The target was a putative pre-16S rRNA nuclease from Eubacteriales, and the binder was a nanobody; residues in both are numbered sequentially along the chain shown.

Target sequence: MKIMSVDYGDRRTGIALSDIRGILASPLTVIKESYQPKLAKEIVSLAVDNDVKTVVIGLPRNMDGSYGYRCDECKSLGEAISNINAELNICFEDERLTTVIAHNVLSENNVRGKKRKDTVDAVSAVMILQSYLDKNK

Starting nanobody: EVQLVESGGGLVQPGGSLRLSCAASGGSSGPYDWGWFRQAPGKEREFVAAIFPRWGLTAYADSVKGRFTISADNSKNTAYLQMNSLKPEDTAVYYCAKILGNEPSDWGQGTLVTVSS

Structure prediction before any mutation:
């Protein structure tokens, strides 16, 4: 079964997908949706279309130093997903440095502007998922 | 059907460097998403590095970050893995793969890397 990761953001949410053996994380898409119930439906649809049984939601350390607010929203998204499809296993992964690393990677590859924002979310989702895969081998 | 051939493996001392190559032949031309994987004796194959050109993304396993660099040359249908600061723990058979539909496929035969004093 495949594993999906979600880098939940206010306006854009990055999605990455594992291979069937659970050794490789790769980017899938970025969902541009601010309304959480609709976002949850889109995530469930992607999960079903890709034979996903486990959804890993990143728990970011916010720029304002707050961990509780974004964590609560991530947990709320997990609950919304489960309410739509109770067969999906929801897990959470600590994102301590993933966003900083993603921006460094994009700066090294000269990705800037609007394209940079979309790419950062996909890169962050891949980093979340690869970290999860490496820990759970 | 794409055929992948790895090369560049060998014996090196700890702290040394090697550059692996993976050449693709047959199948459709085009920019590939590439992965490098390795398998140490008695262990399962594990992820090392991947490159996703259309996303501008390179990704690395935590154990190799800062030491290994994946790159690709689209004009030669070749991927590379530059391995620096090698450790005995890096000893393994290294495989390249094409990544299609989020799945590594078309595995090469592997090239042995041995890091030993």
């Amino acid at each position: 079964m495949k594993i999906m990761s979600v880098d939940y953001g206010d306006r854009r949410t990055g999605i990455a997908l594992s291979d069937i053996r659970g050794i490789l994380a790769s980017p899938l898409t970025v969902i541009k949706e601010s309304y959480q119930p609709k976002l949850a439906k889109e995530i469930v649809s992607l999960a079903v279309d890709n034979d996903v049984k486990t959804v890993v939601i990143g728990l970011p350390r916010n720029m304002d130093g707050s961990y509780g607010y974004r964590c609560d929203e991530c947990k709320s998204l997990g609950e919304a997903i489960s309410n739509i499809n109770a067969e999906l296993n929801i897990c959470f992964e600590d994102e301590r440095l993933t966003t900083v690393i993603a921006h460094n990677v994009l700066s090294e590859n000269n990705v800037r502007g609007k394209k940079r924002k979309d790419t950062v979310d996909a890169v962050s989702a891949v980093m979340i998922l690869q970290s999860y895969l490496d820990k759970n081998k | 059907e794409v055929q992948l051939v790895e090369s560049g493996g060998g014996l090196v001392q700890p702290g040394g460097s090697l550059r692996l190559s993976c050449a693709a032949s047959g199948g459709s031309s085009g920019p590939y998403d590439w992965g490098w994987f390795r398998q140490a004796p008695g262990k399962e194959r594990e992820f090392v590095a991947a490159i996703f050109p259309r996303w501008g993304l390179t990704a690395y396993a935590d154990s190799v970050k800062g030491r290994f660099t994946i790159s690709a040359d689209n004009s030669k249908n070749t991927a590379y893995l530059q391995m620096n600061s090698l450790k005995p723990e890096d000893t393994a058979v290294y495989y390249c793969a094409k990544i299609l539909g989020n799945e590594p496929s078309d595995w090469g035969q592997g090239t042995l890397v041995t890091v030993s004093s």

Everything reported here about structure, contacts and ranking was computed by a model, and none of it was measured in a laboratory.

The first mutant carried Gly56→Asp, in the second binding loop (CDR2) of the nanobody. Gly56 had no side chain to offer, but its backbone made a hydrogen bond to target Asn109. With this change the modelled interface improved, and the mutant became the working design. Asp56 made only marginal contact with target Lys115 and Thr119, and the bond to Asn109 was no longer seen. A negative charge placed near Lys115 may have helped, though such slight contacts leave much of the gain unexplained.

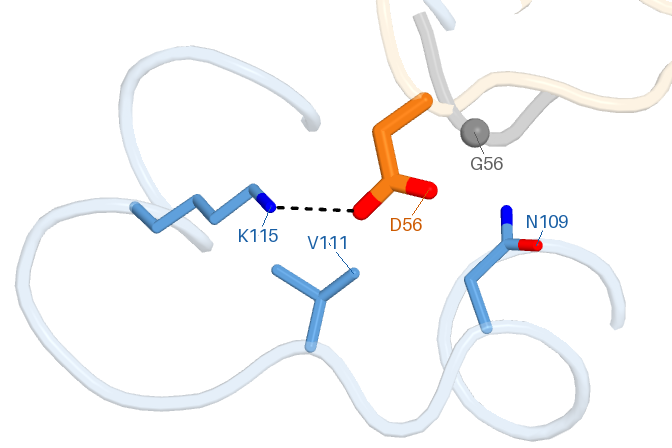
Close-up of Gly56→Asp, with the old side chain in gray, the new one in orange and target residues Asn109, Val111 and Lys115 in blue. Only one of the repeated predictions is pictured each time, with dashes for its possible hydrogen bonds; the text counts only contacts that most of the models share.

The next mutant, built on that Asp56 design, tested Leu57→Met, one position further along CDR2. Leu57 sat against target Pro27 and Val123, a greasy patch formed by a strand and a helix. The modelled interaction became much weaker, and the working design stayed as it was. The model could not settle on a reliable placement for this mutant, so there are no new contacts to read. Methionine is also hydrophobic, so loss of greasiness is not the explanation; its longer, more flexible side chain may simply have suited the patch less well.

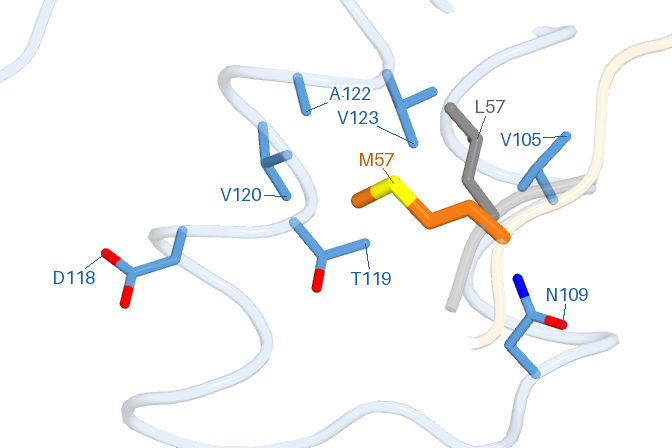
Close-up of Leu57→Met laid onto the earlier design's pose, with target residues including Val105, Ala122 and Val123.

Attention then moved to the third binding loop (CDR3), with Glu103→Phe. Glu103 was busy: it formed a salt bridge with target Lys2, its side chain hydrogen-bonded to the backbone of Ile20, and it lay against Asp19 and Ile20, despite sharing a negative charge with Asp19. The mutant was far inferior by the score and was set aside. No dependable arrangement of the complex emerged. Phenylalanine has neither the charge nor the hydrogen-bonding groups of glutamate, which probably accounts for at least part of the loss.

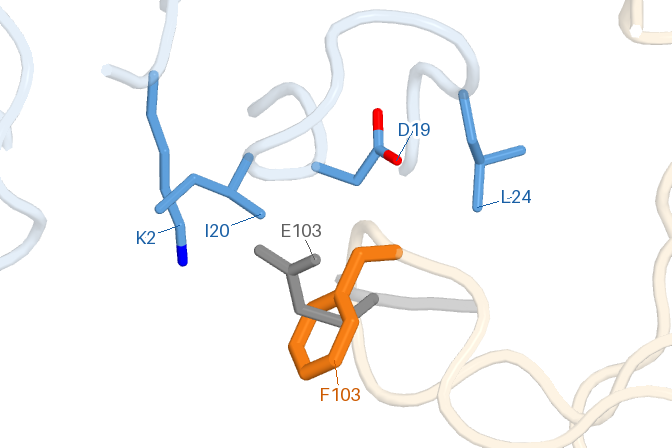
Close-up of Glu103→Phe laid onto the earlier design's pose, with target residues Lys2, Asp19, Ile20 and Leu24.

Next door in CDR3, Asn102→Pro was tried. Asn102 rested on target Leu17 and hydrogen-bonded to Ser26, both on strands. The modelled interface deteriorated sharply, and the working design was kept. Again the predicted pose was too uncertain to interpret. A proline side chain cannot form the hydrogen bond to Ser26, a likely contributor to the fall.

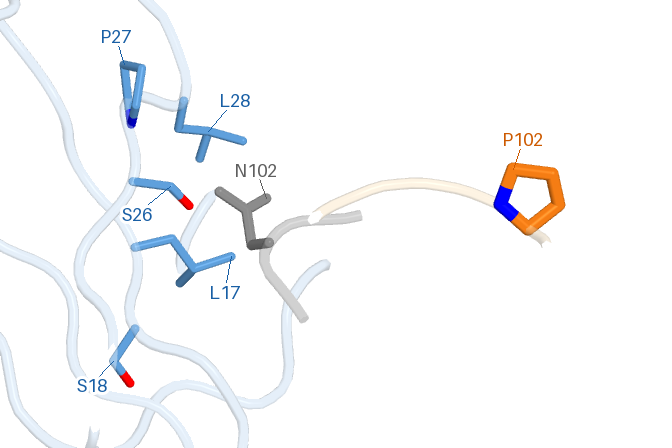
Close-up of Asn102→Pro laid onto the earlier design's pose, with target residues Leu17, Ser18, Ser26, Pro27 and Leu28.

A double mutant followed, Leu57→Met + Gly101→Asn. Leu57 still touched Pro27 and Val123 in the working design, while Gly101, in CDR3, only grazed Lys2. By the score this pair was inferior, plainly but not drastically, and it was not carried forward. This time the complex could be modelled: Met57 lay against Val123 and Val126 of the target helix but no longer against Pro27, and Asn101 did no more than Gly101 had. The lost contact with Pro27 may have mattered, but the two changes came together and their shares cannot be separated.

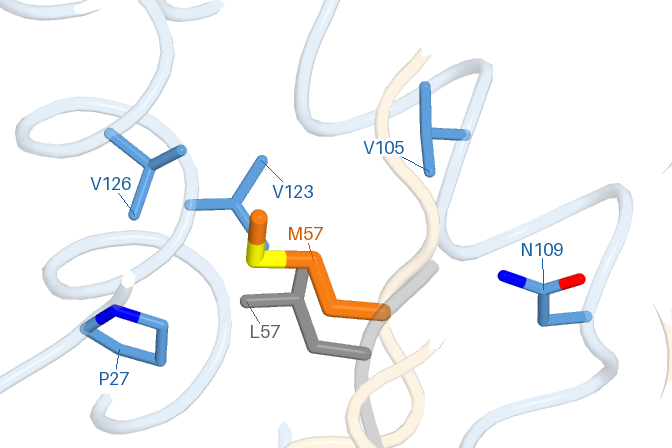
Close-up of Leu57→Met, from the mutant that also carried Gly101→Asn, with target residues Pro27, Val105, Asn109, Val123 and Val126.

Another pair was Phe52→Ser + Asn102→Ile. Phe52, in CDR2, covered target Ser26 and Pro27, and Asn102 held its place on Leu17 with its hydrogen bond to Ser26. The modelled interaction was much weaker, so the working design stood. Neither new residue could be placed with confidence. The pair gave up an aromatic surface at one position and a hydrogen-bonding side chain at the other; either loss, or both, could lie behind the result.

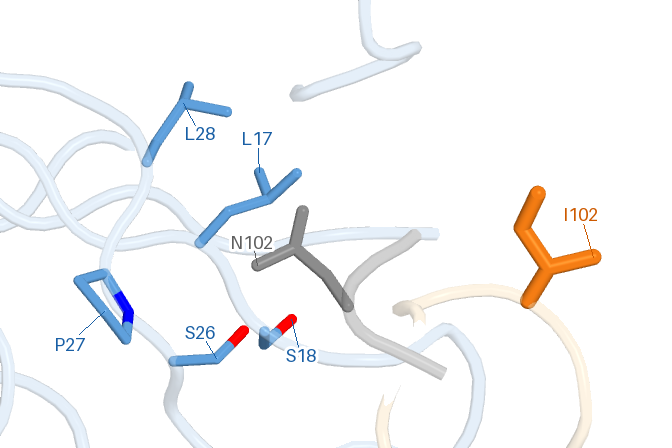
Close-up of Asn102→Ile, from the mutant that also carried Phe52→Ser, laid onto the earlier design's pose, with target residues Leu17, Ser18, Ser26, Pro27 and Leu28.

Asn102→Lys then tested a polar replacement at the same CDR3 position, where asparagine had touched Leu17 and bonded to Ser26. The predicted interface was far worse, and the change was dropped. The model offered no trustworthy pose. Lysine can form hydrogen bonds, so that ability alone was evidently not enough; its greater length and positive charge probably fitted poorly in the space asparagine had filled.

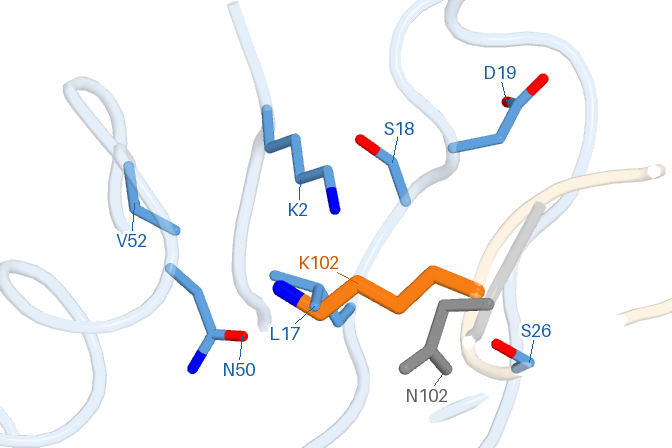
Close-up of Asn102→Lys laid onto the earlier design's pose, with target residues including Lys2, Leu17, Asp19 and Ser26.

In CDR2, the change Trp55→Tyr exchanged one aromatic residue for another. Trp55 spread over target Pro27, Leu28 and Thr29 on a strand and reached Ala122 on the neighbouring helix. The mutant ranked far below the working design, which was retained. Its position on the target could not be predicted reliably. Tyrosine keeps an aromatic ring but is smaller, so it may not have covered the same surface.

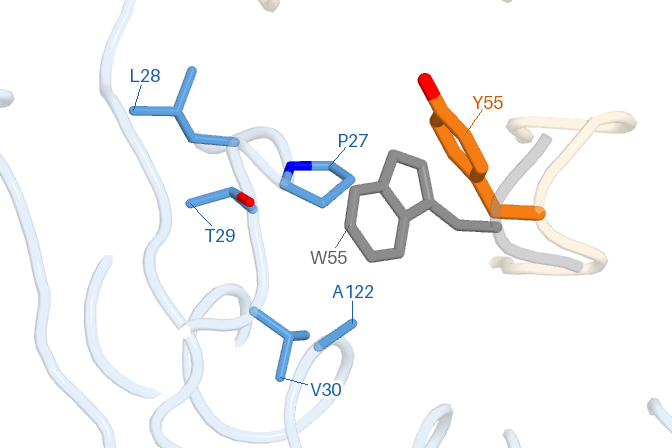
Close-up of Trp55→Tyr laid onto the earlier design's pose, with target residues Pro27, Leu28, Thr29, Val30 and Ala122.

Gly101→Val was tested next, alone. Gly101 did little at the interface beyond a faint contact with Lys2. Even so, the modelled interface deteriorated greatly, and the glycine was kept. The complex was not confidently modelled, and the old contacts do not explain so large an effect. One possibility is that the added bulk disturbed CDR3 itself, where the neighbouring Asn102 and Glu103 did much of the work.

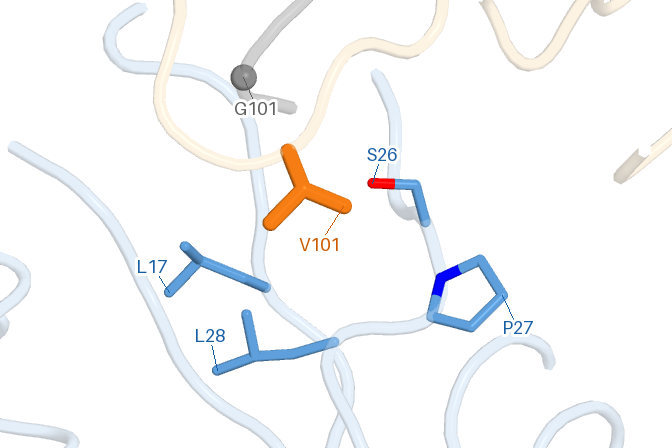
Close-up of Gly101→Val, with target residues Leu17, Ser26, Pro27 and Leu28.

The pair Phe52→Pro + Asn102→Ser returned to two positions already seen. Phe52 covered Ser26 and Pro27; Asn102 touched Leu17 and hydrogen-bonded to Ser26. Together the changes made the predicted interaction much weaker, and neither was adopted. No firm pose was found. Serine is polar but shorter than asparagine, and proline lacks the aromatic ring of phenylalanine, so either replacement may have reduced contact; the pair does not show which mattered more.

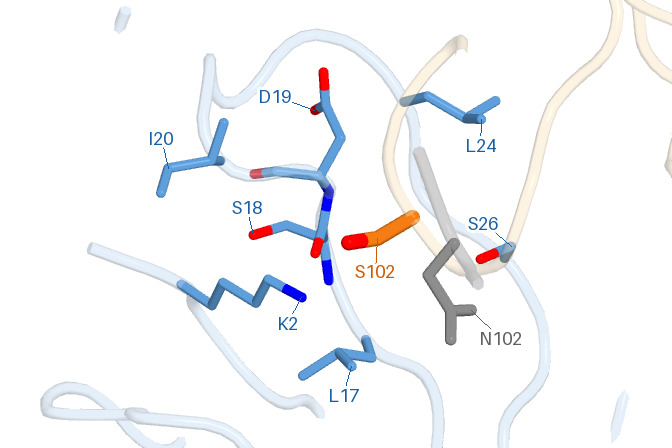
Close-up of Asn102→Ser, from the mutant that also carried Phe52→Pro, laid onto the earlier design's pose, with target residues including Leu17, Ser18, Leu24 and Ser26.

Glu103→Asn asked whether a polar but uncharged side chain could serve where glutamate had paired with Lys2, bonded to the backbone of Ile20 and lain against Asp19 and Ile20. By the score the mutant was far inferior, and Glu103 remained. The modelled placement was not reliable. Asparagine can hydrogen-bond but carries no charge, so it could not replace the salt bridge to Lys2, a reason that would also fit the phenylalanine result.

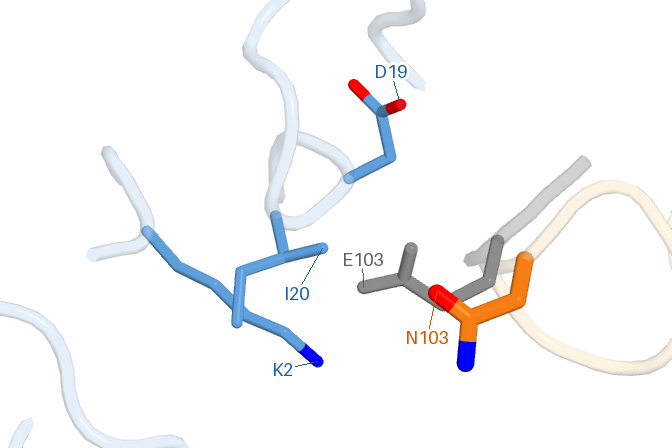
Close-up of Glu103→Asn laid onto the earlier design's pose, with target residues Lys2, Asp19 and Ile20.

Ile99→Trp enlarged a hydrophobic residue in CDR3 whose one noted contact was with Leu24, in a target loop. The modelled interface became far worse, leaving the working design unchanged. The model gave no clear view of how the mutant would sit. Both side chains are hydrophobic, so the likelier problem was size: tryptophan may have been too large for the space beside Leu24.

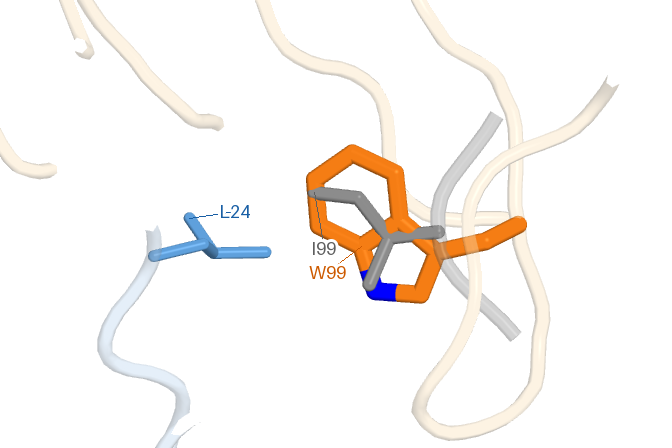
Close-up of Ile99→Trp laid onto the earlier design's pose, with target residue Leu24.

The next mutant combined Arg54→Gly + Pro104→Ile. Arg54, in CDR2, had no steady contact with the target, while Pro104, in CDR3, lay against Asp19 and Leu24. The modelled interaction became much stronger, and this mutant became the new working design. Ile104 now sat on Ile23 and Leu24, while Gly54 still touched nothing consistently. The whole pose shifted: Phe47 exchanged Leu24 for Val100, Leu57 added Ala122, and Asp56 gained a backbone-to-backbone hydrogen bond with Val105. Isoleucine's hydrophobic side chain suited its greasy new neighbours, but the pair does not reveal how much of the gain belonged to either change.

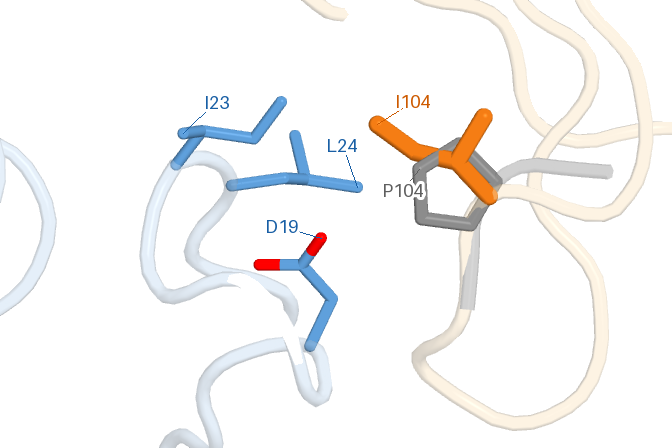
Close-up of Pro104→Ile, from the mutant that also carried Arg54→Gly, with target residues Asp19, Ile23 and Leu24.

On this new base came Gly54→Gln + Asp56→Pro. Gly54 had no steady contact, whereas the backbone of Asp56 hydrogen-bonded to Asn104 and to the backbone of Val105, and the residue also lay against Leu106. The pair was inferior by the score, by a plain margin, and was not kept. The backbone of Gln54 gained a hydrogen bond to Lys115, and Pro56 rested on Val105, Leu106 and Val111. Against that, both backbone hydrogen bonds at position 56 were gone, as was one from the side chain of Asn102 to the backbone of Ser26. The added hydrophobic contact probably did not repay those lost bonds.

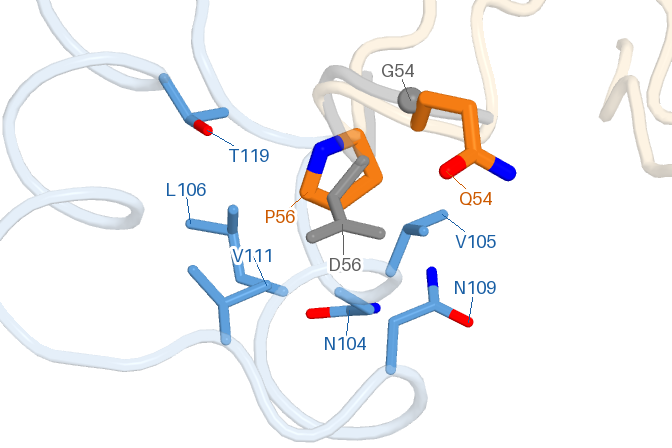
Close-up of Gly54→Gln and Asp56→Pro, with target residues including Asn104, Val105, Leu106 and Lys115's neighbour Thr119.

Trp55→Leu + Leu57→Ile changed two hydrophobic CDR2 residues at once. Trp55 covered Pro27, Leu28, Thr29 and Ala122; Leu57 lay on Ala122, Val123 and Val126. The predicted interface deteriorated severely, and the working design held. Leu55 kept only Pro27 from the old surface, though its backbone gained a hydrogen bond to Thr119. Ile57 picked up Pro27 but lost Val126. Elsewhere, Phe47 moved back from Val100 to Leu24, Asp56 lost its bond with Val105, and Thr58 lost its contact with that same residue. Leucine's smaller, non-aromatic side chain probably covered less than tryptophan had, but the effect of Ile57 cannot be separated out.

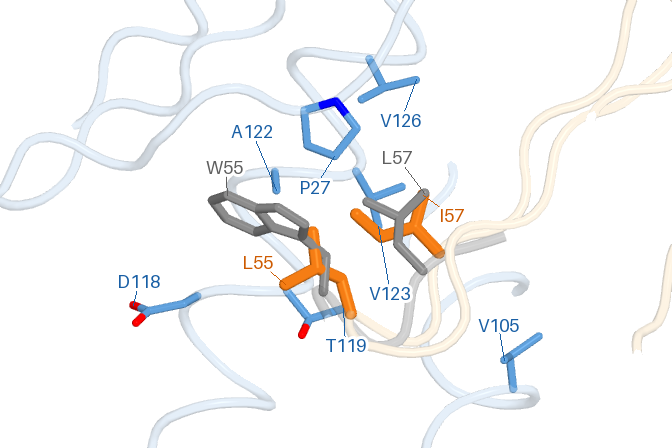
Close-up of Trp55→Leu and Leu57→Ile, with target residues including Pro27, Thr119, Ala122, Val123 and Val126.

The mutant Ile99→Met + Asn102→Tyr altered two CDR3 positions. Ile99 touched Leu24. Asn102 lay on Leu17, and its side chain hydrogen-bonded to Ser26 and to the backbones of Ser26 and Pro27. The modelled interaction was much weaker, and neither change was accepted. No confident arrangement was available to show where the new side chains went. Tyrosine can hydrogen-bond but is far bulkier than asparagine, which may have been the difficulty, although Met99 could have contributed too.

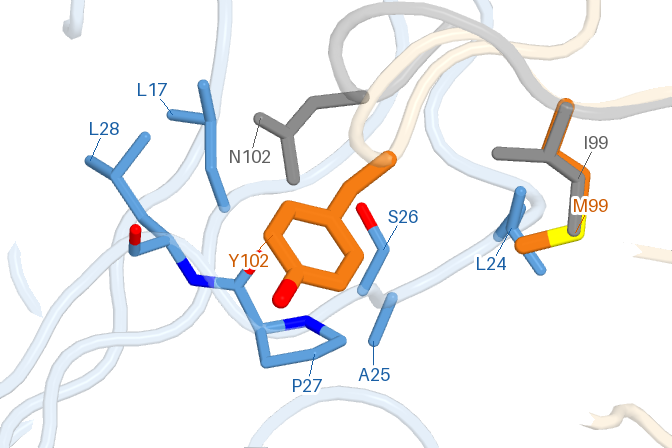
Close-up of Ile99→Met and Asn102→Tyr laid onto the earlier design's pose, with target residues including Leu17, Leu24, Ser26 and Pro27.

The best design overall was therefore the one combining Arg54→Gly, Gly56→Asp and Pro104→Ile, ranked far above the starting nanobody by the predictions.

Final nanobody: EVQLVESGGGLVQPGGSLRLSCAASGGSSGPYDWGWFRQAPGKEREFVAAIFPGWDLTAYADSVKGRFTISADNSKNTAYLQMNSLKPEDTAVYYCAKILGNEISDWGQGTLVTVSS

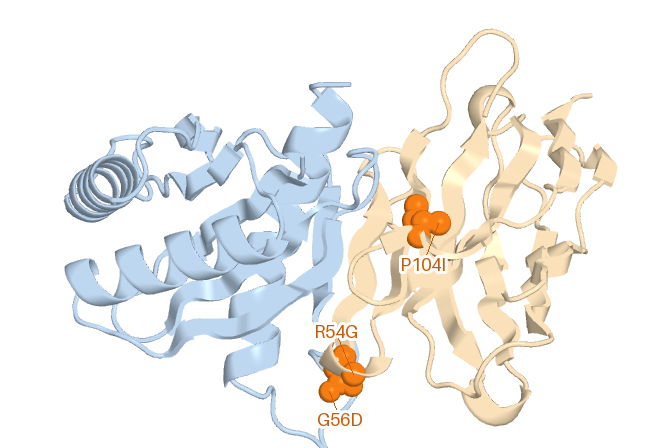
The whole final complex, with the target in pale blue, the binder in pale orange and the side chains that differ from the start as orange spheres.

Taken together, the predictions favored a binder that met this target with a few closely fitted side chains. In CDR3, position 102 called for asparagine, small and polar, beside Leu17, Ser26 and Pro27: proline and lysine failed there alone, and isoleucine, serine and tyrosine failed in pairs. Position 103 called for the negative charge of glutamate to meet Lys2, since neither phenylalanine nor asparagine was an adequate substitute. Position 99 favored isoleucine against Leu24, with tryptophan disfavored and methionine tested only in a pair. Glycine was preferred to valine at 101, while asparagine there was never tested alone.

In CDR2, tryptophan at 55 and leucine at 57 covered the hydrophobic surface around Pro27 and the helix bearing Ala122 and Val123. Tyrosine at 55 and methionine at 57 were each poor on their own; leucine at 55 and isoleucine at 57 were seen only together. Phe52 appeared useful against Ser26 and Pro27, but its replacements always came with a change at 102, so its importance remained unproven even within the model.

Aspartate was favored over glycine at 56, and isoleucine at 104 suited Ile23 and Leu24, though its benefit was never separated from that of Gly54. The final model also showed backbone-to-backbone hydrogen bonds from binder residues 56, 58, 60 and 62 to target residues Val105, His103, Ile101 and Thr99. These were not tested one by one, but a design that preserved them would be a sensible starting point. What the predictions advised against was removing the charge at 103, adding bulk at 99 or 101, and assuming that a chemically similar residue would fit equally well.